A nanobody against a Pseudomonadota transcriptional regulator

The surface that this nanobody covered, on a transcriptional regulator from Pseudomonadota, was made of helices and the loops beside them. It mixed exposed hydrophobic side chains with charged ones, most of them acidic.

Target sequence, possibly one domain of the protein: MQIKPIRTVADNEAALKRIEQLFDAEPNTLEGDELEVLLTLVSAFEDAHFPIEAPDPIAAIQFRMEQ

Starting nanobody: QVQLVESGGGLVQAGGSLRLSCAASGRSLSDAVVGWFRQAPGKEREFVAVVDGATGETDYAHSVKGRFTISRDNAKNTVYLQMNSLKPEDTAVYYCAVFYQLGRYAFKDYWGQGTQVTVSS

Predicted structure:
């Protein structure tokens, strides 16, 4: 597992892509550990960069489904 | 891998009731938003109802509000749709879907195969 910081929006988008690829990883594997780390890093980055107007999950899903 | 299995569909007369179930395996629903969507022939898939597994917050399409109730049983990792006062317009394939949040605007979604509901007049 390679640990890379998230410093930019582009870093965060790459992390989200990797998370999607790893989402079905089994717990207690290298891939599962990488998934957990990436979710933590993305959460921290997004909280720091989008501290206002975080969407409630239901509204975010409905918005995505309309696009 | 997450798998969703719908059950409870079938043929029912107008005014009748059905209860759909969506049983999940592979990952808990308690962190996810789970919903029901439907698609009638020749129409686009439409939202029916959702529940936030963490908060219990729900929302419904206007066309079903007051007639349908979404609920969950986290111990059984299962979500239900109670459909009352059914109308022929409710005839569709009903899909269960689960949405896991990856980021504020990104989700990983899984869908069931669908269950047919047919309401005869």
């Amino acid at each position: 597992m390679q640990i890379k910081p998230i410093r930019t929006v582009a870093d965060n988008e790459a992390a989200l892509k990797r998370i999607e690829q790893l989402f079905d990883a089994e717990p207690n594997t290298l891939e599962g550990d990488e998934l957990e780390v990436l979710l933590t890093l993305v959460s921290a980055f997004e909280d720091a960069h989008f501290p206002i107007e975080a969407p409630d999950p239901i509204a975010a899903i409905q918005f995505r489904m309309e696009q | 891998q997450v798998q969703l299995v719908e059950s409870g569909g079938g043929l029912v007369q107008a005014g009748g009731s059905l209860r759909l179930s969506c049983a999940a395996s592979g990952r808990s629903l308690s962190d996810a938003v789970v919903g029901w969507f439907r698609q009638a022939p020749g129409k686009e898939r439409e939202f029916v109802a959702v529940v936030d597994g963490a908060t219990g917050e729900t929302d419904y399409a206007h066309s079903v509000k007051g007639r349908f109730t979404i609920s969950r049983d986290n111990a059984k990792n299962t979500v239900y749709l109670q459909m009352n006062s059914l109308k022929p317009e409710d005839t569709a394939v009903y899909y269960c879907a689960v949405f896991y949040q990856l980021g504020r605007y990104a989700f990983k979604d899984y869908w069931g195969q669908g269950t047919q509901v047919t309401v005869s007049s």

All structures and outcomes here were computed, and none was confirmed by experiment. Residues are numbered sequentially along each chain, without an antibody numbering scheme, and CDR1 to CDR3 are the nanobody's binding loops. Each mutant was made from, and compared with, the best design so far, called the reference.

1. R104S replaced a CDR3 arginine that formed a salt bridge with target D47, hydrogen-bonded to E46 and F50, and lay against A54 and P55. Put simply, the mutant was predicted to stick less tightly, and it was dropped. It could not be placed reliably on the target, but losing a long, positive side chain beside acidic residues was a plausible cause.

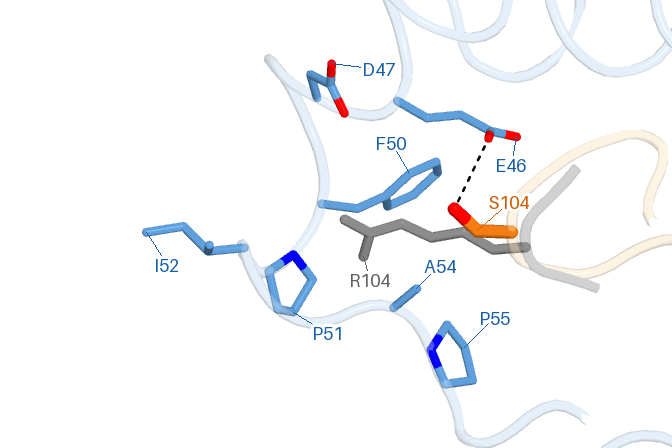
R104S, with the old side chain gray, the new one orange, and target residues including E46, D47 and F50 blue. In every panel, a dashed line is a polar contact in that particular model; some don't hold up in repeat predictions, and the text doesn't count them.

2. G53W and E57R changed CDR2, where the glycine had no steady contact and the glutamate touched target I58 near the like-charged D56. As for binding, the prediction roughly matched the reference, which stayed. R57 formed a salt bridge with target D56, while W53 found no steady partner. Either the bridge added little here or the tryptophan offset it.

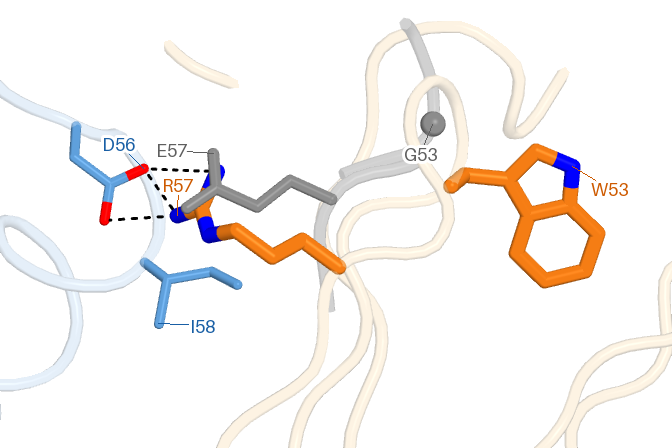
E57R and G53W, with target D56 and I58.

3. E57R returned with Q101R and Y105F in CDR3. E57 sat near target D56, Q101 grazed target P57, and Y105 rested on target P55. The combination seemed to help predicted binding and became the reference. R57 paired with target D56, R101 hydrogen-bonded to the backbone of target P55, and F105 added a contact with target F50. Any of these could have contributed.

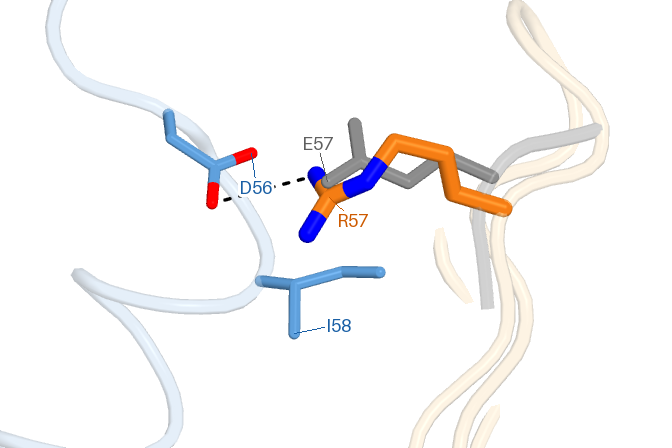
E57R, with target D56 and I58.

4. Y100Q removed a CDR3 ring that lay against target F23. Compared with the reference, its computed binding was judged far worse, and it was discarded. No dependable pose emerged, suggesting that the tyrosine helped seat the loop on the target's aromatic ring.

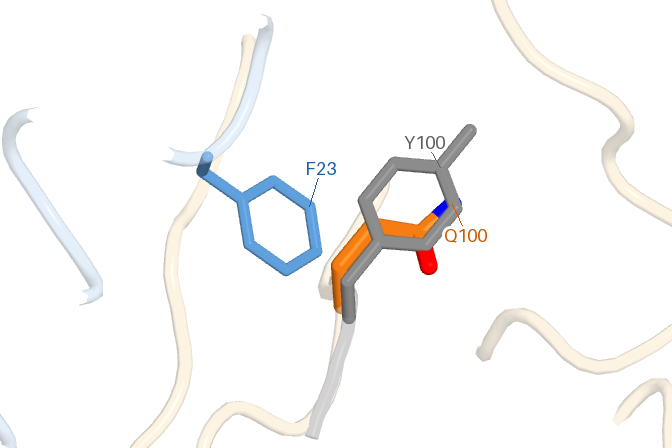
Y100Q, with target F23.

5. R57Y and F99Y replaced the arginine paired with target D56 and a CDR3 phenylalanine touching target I61. In the model, they appeared to leave the nanobody worse at binding, and neither was kept. Y99 also reached target R64, but the salt bridge vanished, as did the hydrogen bond from binder D59 to target Q62. Those polar losses may have outweighed the added packing.

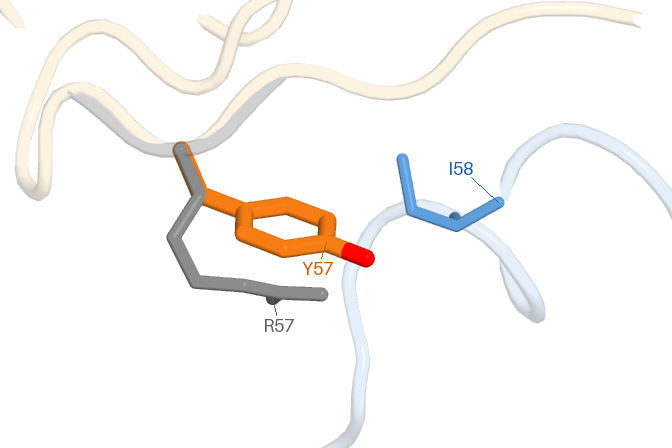
R57Y beside target I58, with the old binder laid onto the new pose.

6. A54S, R57S and R101Q changed a CDR2 alanine with no steady contact and the arginines that held target D56 and P55. The computed binding outlook was negative, so the reference stood. S54 found no steady partner, while S57 and Q101 only brushed target I58 and P57, respectively. Losing one or both arginines probably explained the decline.

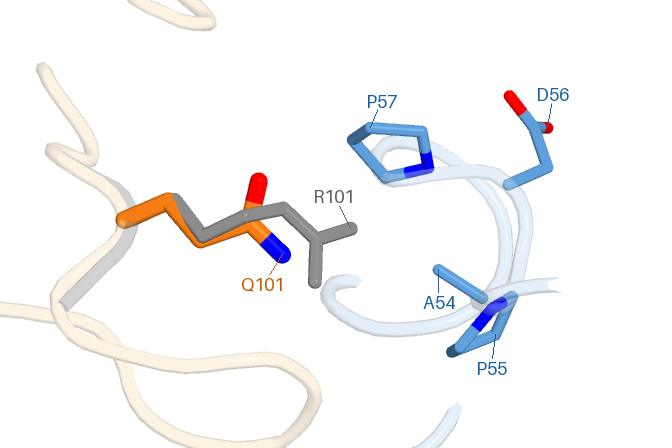
R101Q, with target A54, P55, D56 and P57.

7. F99Y and Y100R altered neighbouring rings that rested on target I61 and F23, respectively. In short, the mutant was predicted to stick far less tightly, and it was set aside. Its position on the target was uncertain. The resemblance to Y100Q pointed to the loss of Y100, although F99Y could have shared the blame.

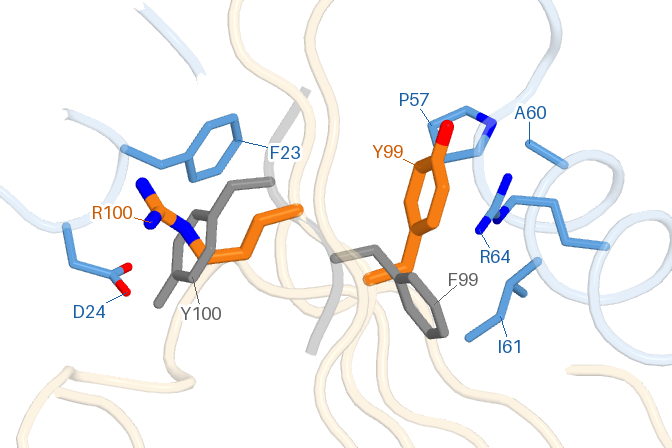
F99Y and Y100R, with target residues including F23, I61 and R64.

8. R104Q put a neutral amide in place of the arginine paired with target D47. Regarding its hold on the target, the prediction was looser, and the arginine stayed. Q104 still touched target E46, F50 and A54 and made backbone hydrogen bonds, but lacked the salt bridge. This suggested that polarity could not stand in for positive charge.

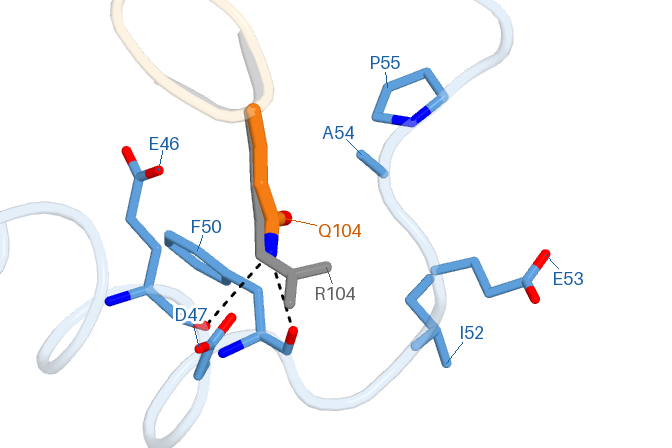
R104Q, with target residues including E46, D47 and F50.

9. D52Q, Y100W and G103N changed a CDR2 aspartate against target I58, the tyrosine on target F23, and a CDR3 glycine skimming target L16 and E46. Together they seemed to hurt predicted binding greatly and were rejected. With no trustworthy pose, the cause remained open. A larger ring at 100 or a side chain at 103 might have crowded the loop.

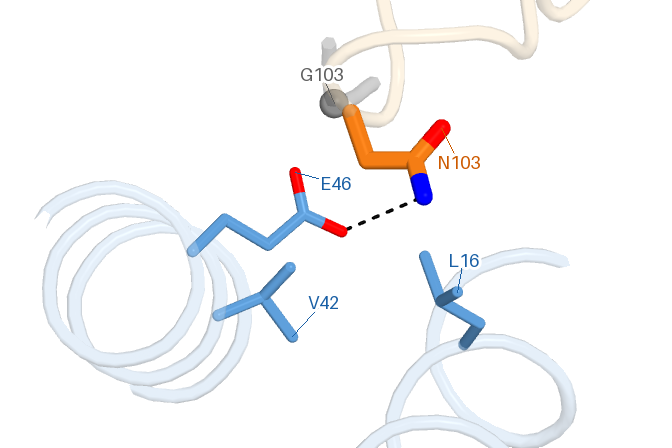
G103N, with target L16, V42 and E46.

10. R57W changed only the arginine that bridged to target D56 and lay on I58. Against the reference, its modelled binding was judged worse, and it was not kept. W57 merely grazed target D56, P57 and I58, and binder D52 and D59 lost their contacts too. The bulky, neutral ring apparently both gave up the charge pair and disturbed its CDR2 neighbours.

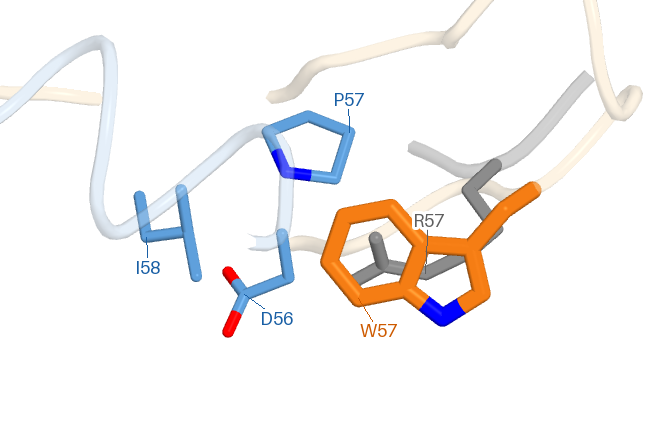
R57W, with target D56, P57 and I58.

11. R27I replaced a CDR1 arginine that lay against target F23 and hydrogen-bonded to its backbone. In the model, this appeared to leave the nanobody far worse at binding, so R27 remained. No reliable placement was found. Isoleucine's side chain is shorter and cannot donate a hydrogen bond, so reach and polarity probably mattered here.

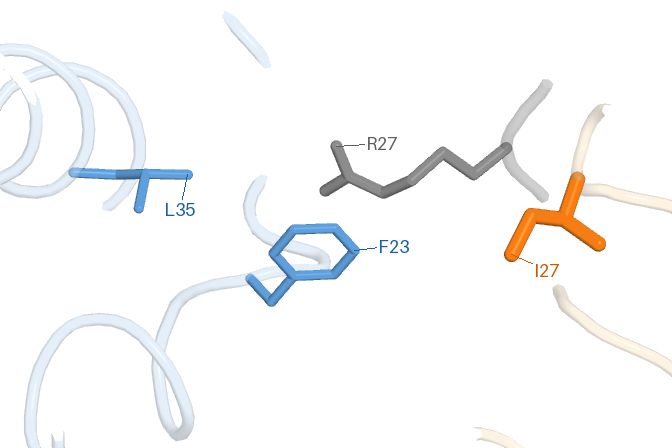
R27I, with target F23 and L35.

12. D59L removed a CDR2 aspartate that hydrogen-bonded to target Q62. The predicted outlook for binding was unfavorable, and the mutation was dropped. L59 touched target I58 and Q62, while binder W111 lost contact with target M65. Hydrophobic contact seemed a poor exchange for the hydrogen bond.

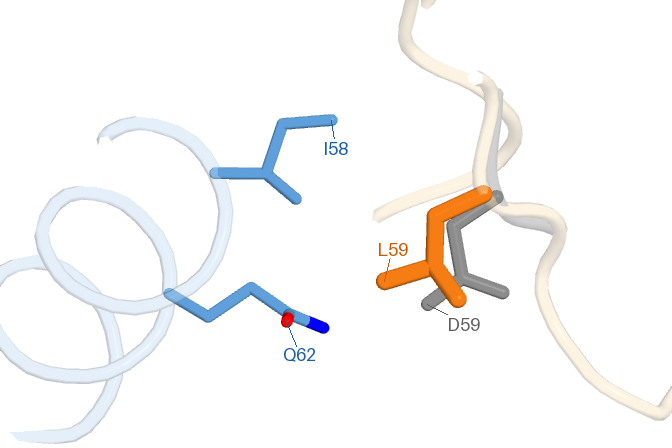
D59L, with target I58 and Q62.

13. Y100L put an aliphatic side chain in place of the tyrosine on target F23. Simply stated, the mutant was expected to stick far less tightly, and the reference held. It gave no dependable pose. Taken with Y100Q, this implied that neither hydrophobicity nor polarity alone could replace the tyrosine.

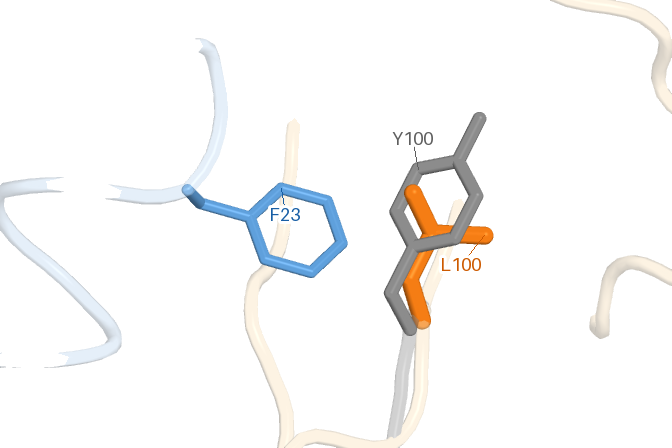
Y100L, with target F23.

14. L102I and F107W changed two CDR3 residues, the leucine touching target I19, E20 and F23, and the phenylalanine touching target P57, A60 and I61. As to binding, the prediction was tighter, and this mutant became the reference. I102 additionally reached target L16, and W107 kept the same partners. Elsewhere, the backbone of binder V2 hydrogen-bonded to target D24, and binder F99 met target M65. The hydrophobic fit probably improved, though neither mutation was tested alone.

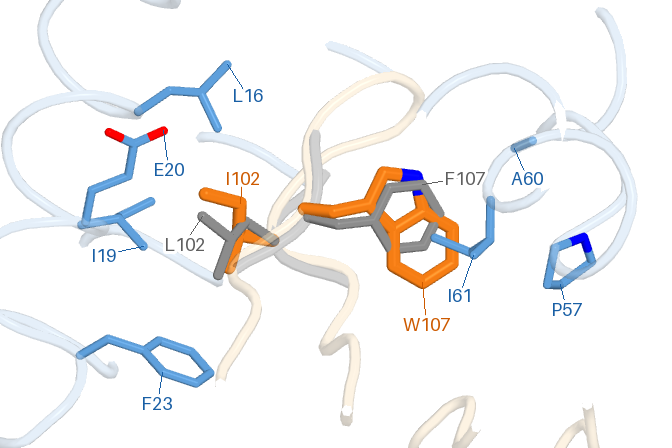
L102I and F107W, with target residues including L16, F23, P57 and I61.

15. R57E, A106S and W107F changed the partner of target D56, a CDR3 alanine on target L16, and the new tryptophan over target P57, A60 and I61. The set seemed to hurt computed binding and was discarded. S106 and F107 kept the same partners, but E57 faced target D56 with a like charge, and the recent gains at binder V2 and F99 disappeared. Repulsion was a plausible contributor, inseparable here from the other changes.

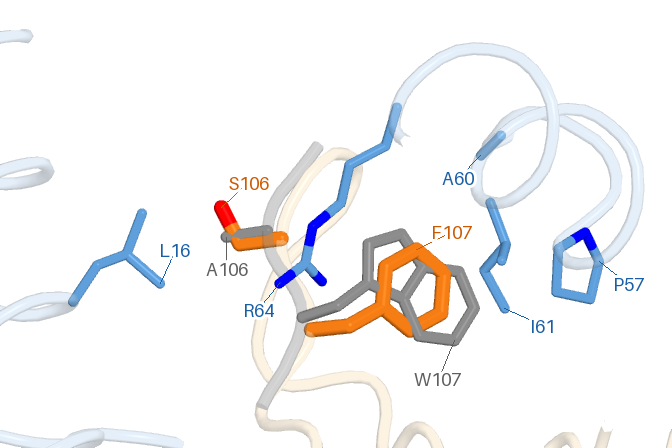
W107F and A106S, with target residues including L16, P57 and I61.

16. R27K, D59E and G103I altered the residues hydrogen-bonded to target F23 and Q62, plus the glycine lightly touching target L16, V42 and E46. Next to the reference, predicted binding was judged far worse, and none was retained. The mutant could not be positioned with confidence. Isoleucine may have been too bulky for the glycine's place, though even the two conservative swaps could have broken hydrogen bonds.

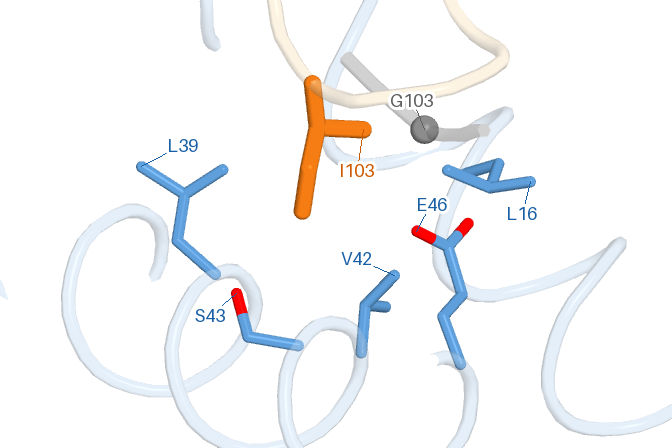
G103I, with target residues including L16, V42 and E46.

17. D52W, F99N and I102Y replaced the aspartate on target P57 and I58, the ring on target I61 and M65, and the isoleucine on target L16, I19, E20 and F23. In the model, they appeared to leave binding far weaker, and the reference stayed. The new residues kept most partners, but N99 no longer reached target M65, and binder V2, R104 and A106 each lost a contact. These changes did not clearly explain so large a drop.

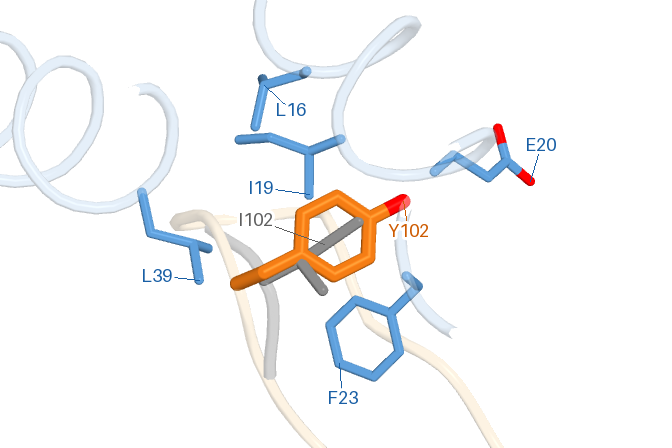
I102Y, with target residues including L16, I19, E20 and F23.

18. R104K exchanged the arginine that paired with target D47, lay against E46, F50 and A54, and hydrogen-bonded to the backbone of F50 and I52. The computed binding outlook was positive, and the mutant became the reference. K104 kept the salt bridge and hydrogen bonds but no longer leaned on target F50, while binder F105 gained contact with target I52. The slimmer lysine may have supplied the charge while letting its neighbour settle closer.

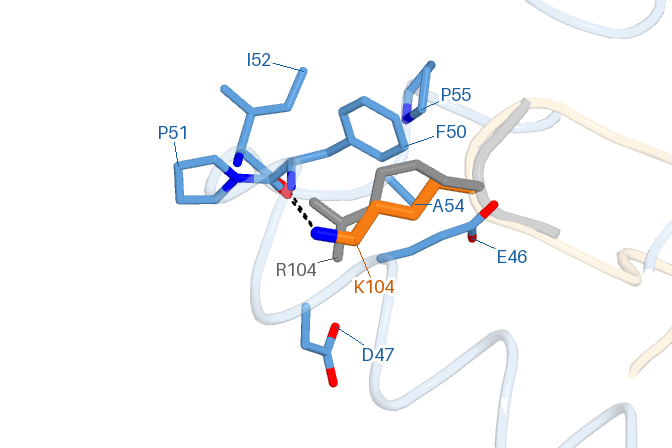
R104K, with target residues including E46, D47, F50 and I52.

The best design overall carried E57R, Q101R, L102I, R104K, Y105F and F107W. Its predicted binding was far better than that of the starting nanobody, and its interface was modelled with moderate confidence.

Final nanobody: QVQLVESGGGLVQAGGSLRLSCAASGRSLSDAVVGWFRQAPGKEREFVAVVDGATGRTDYAHSVKGRFTISRDNAKNTVYLQMNSLKPEDTAVYYCAVFYRIGKFAWKDYWGQGTQVTVSS

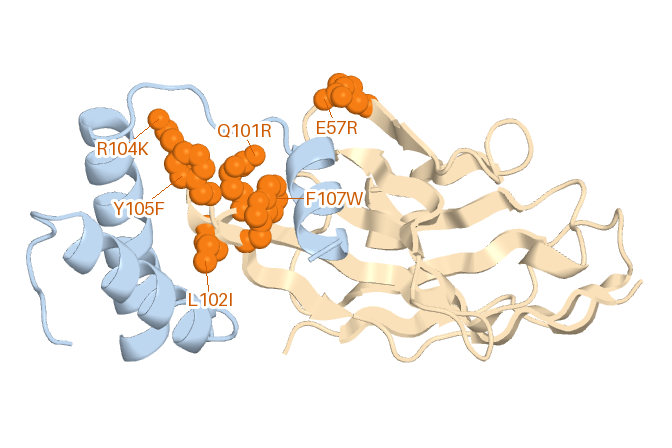
The whole final complex, with the target pale blue, the binder pale orange, and side chains that differ from the start as orange spheres.

The predictions favored a binder that surrounded target F23, with tyrosine at binder position 100 and arginine at 27. Single replacements at either were very costly. Along the target's acidic residues, they favored positive side chains: lysine, ahead of arginine, at binder 104 facing target D47, and arginine at binder 57 facing target D56. Aspartate at binder 59 suited target Q62 better than leucine did.

On the hydrophobic patches, the favored design placed I102 against target L16 and I19, F105 against target F50, I52 and P55, and F99 and W107 around target I61, while binder R101 hydrogen-bonded to the target backbone. These preferences came from combined mutations and were individually less certain. The predictions argued against neutral residues at binder 104, bulky aromatics at 57, and any of the tested replacements for Y100 or R27. More tentatively, they also argued against an acidic residue at binder 57 or an added side chain at G103.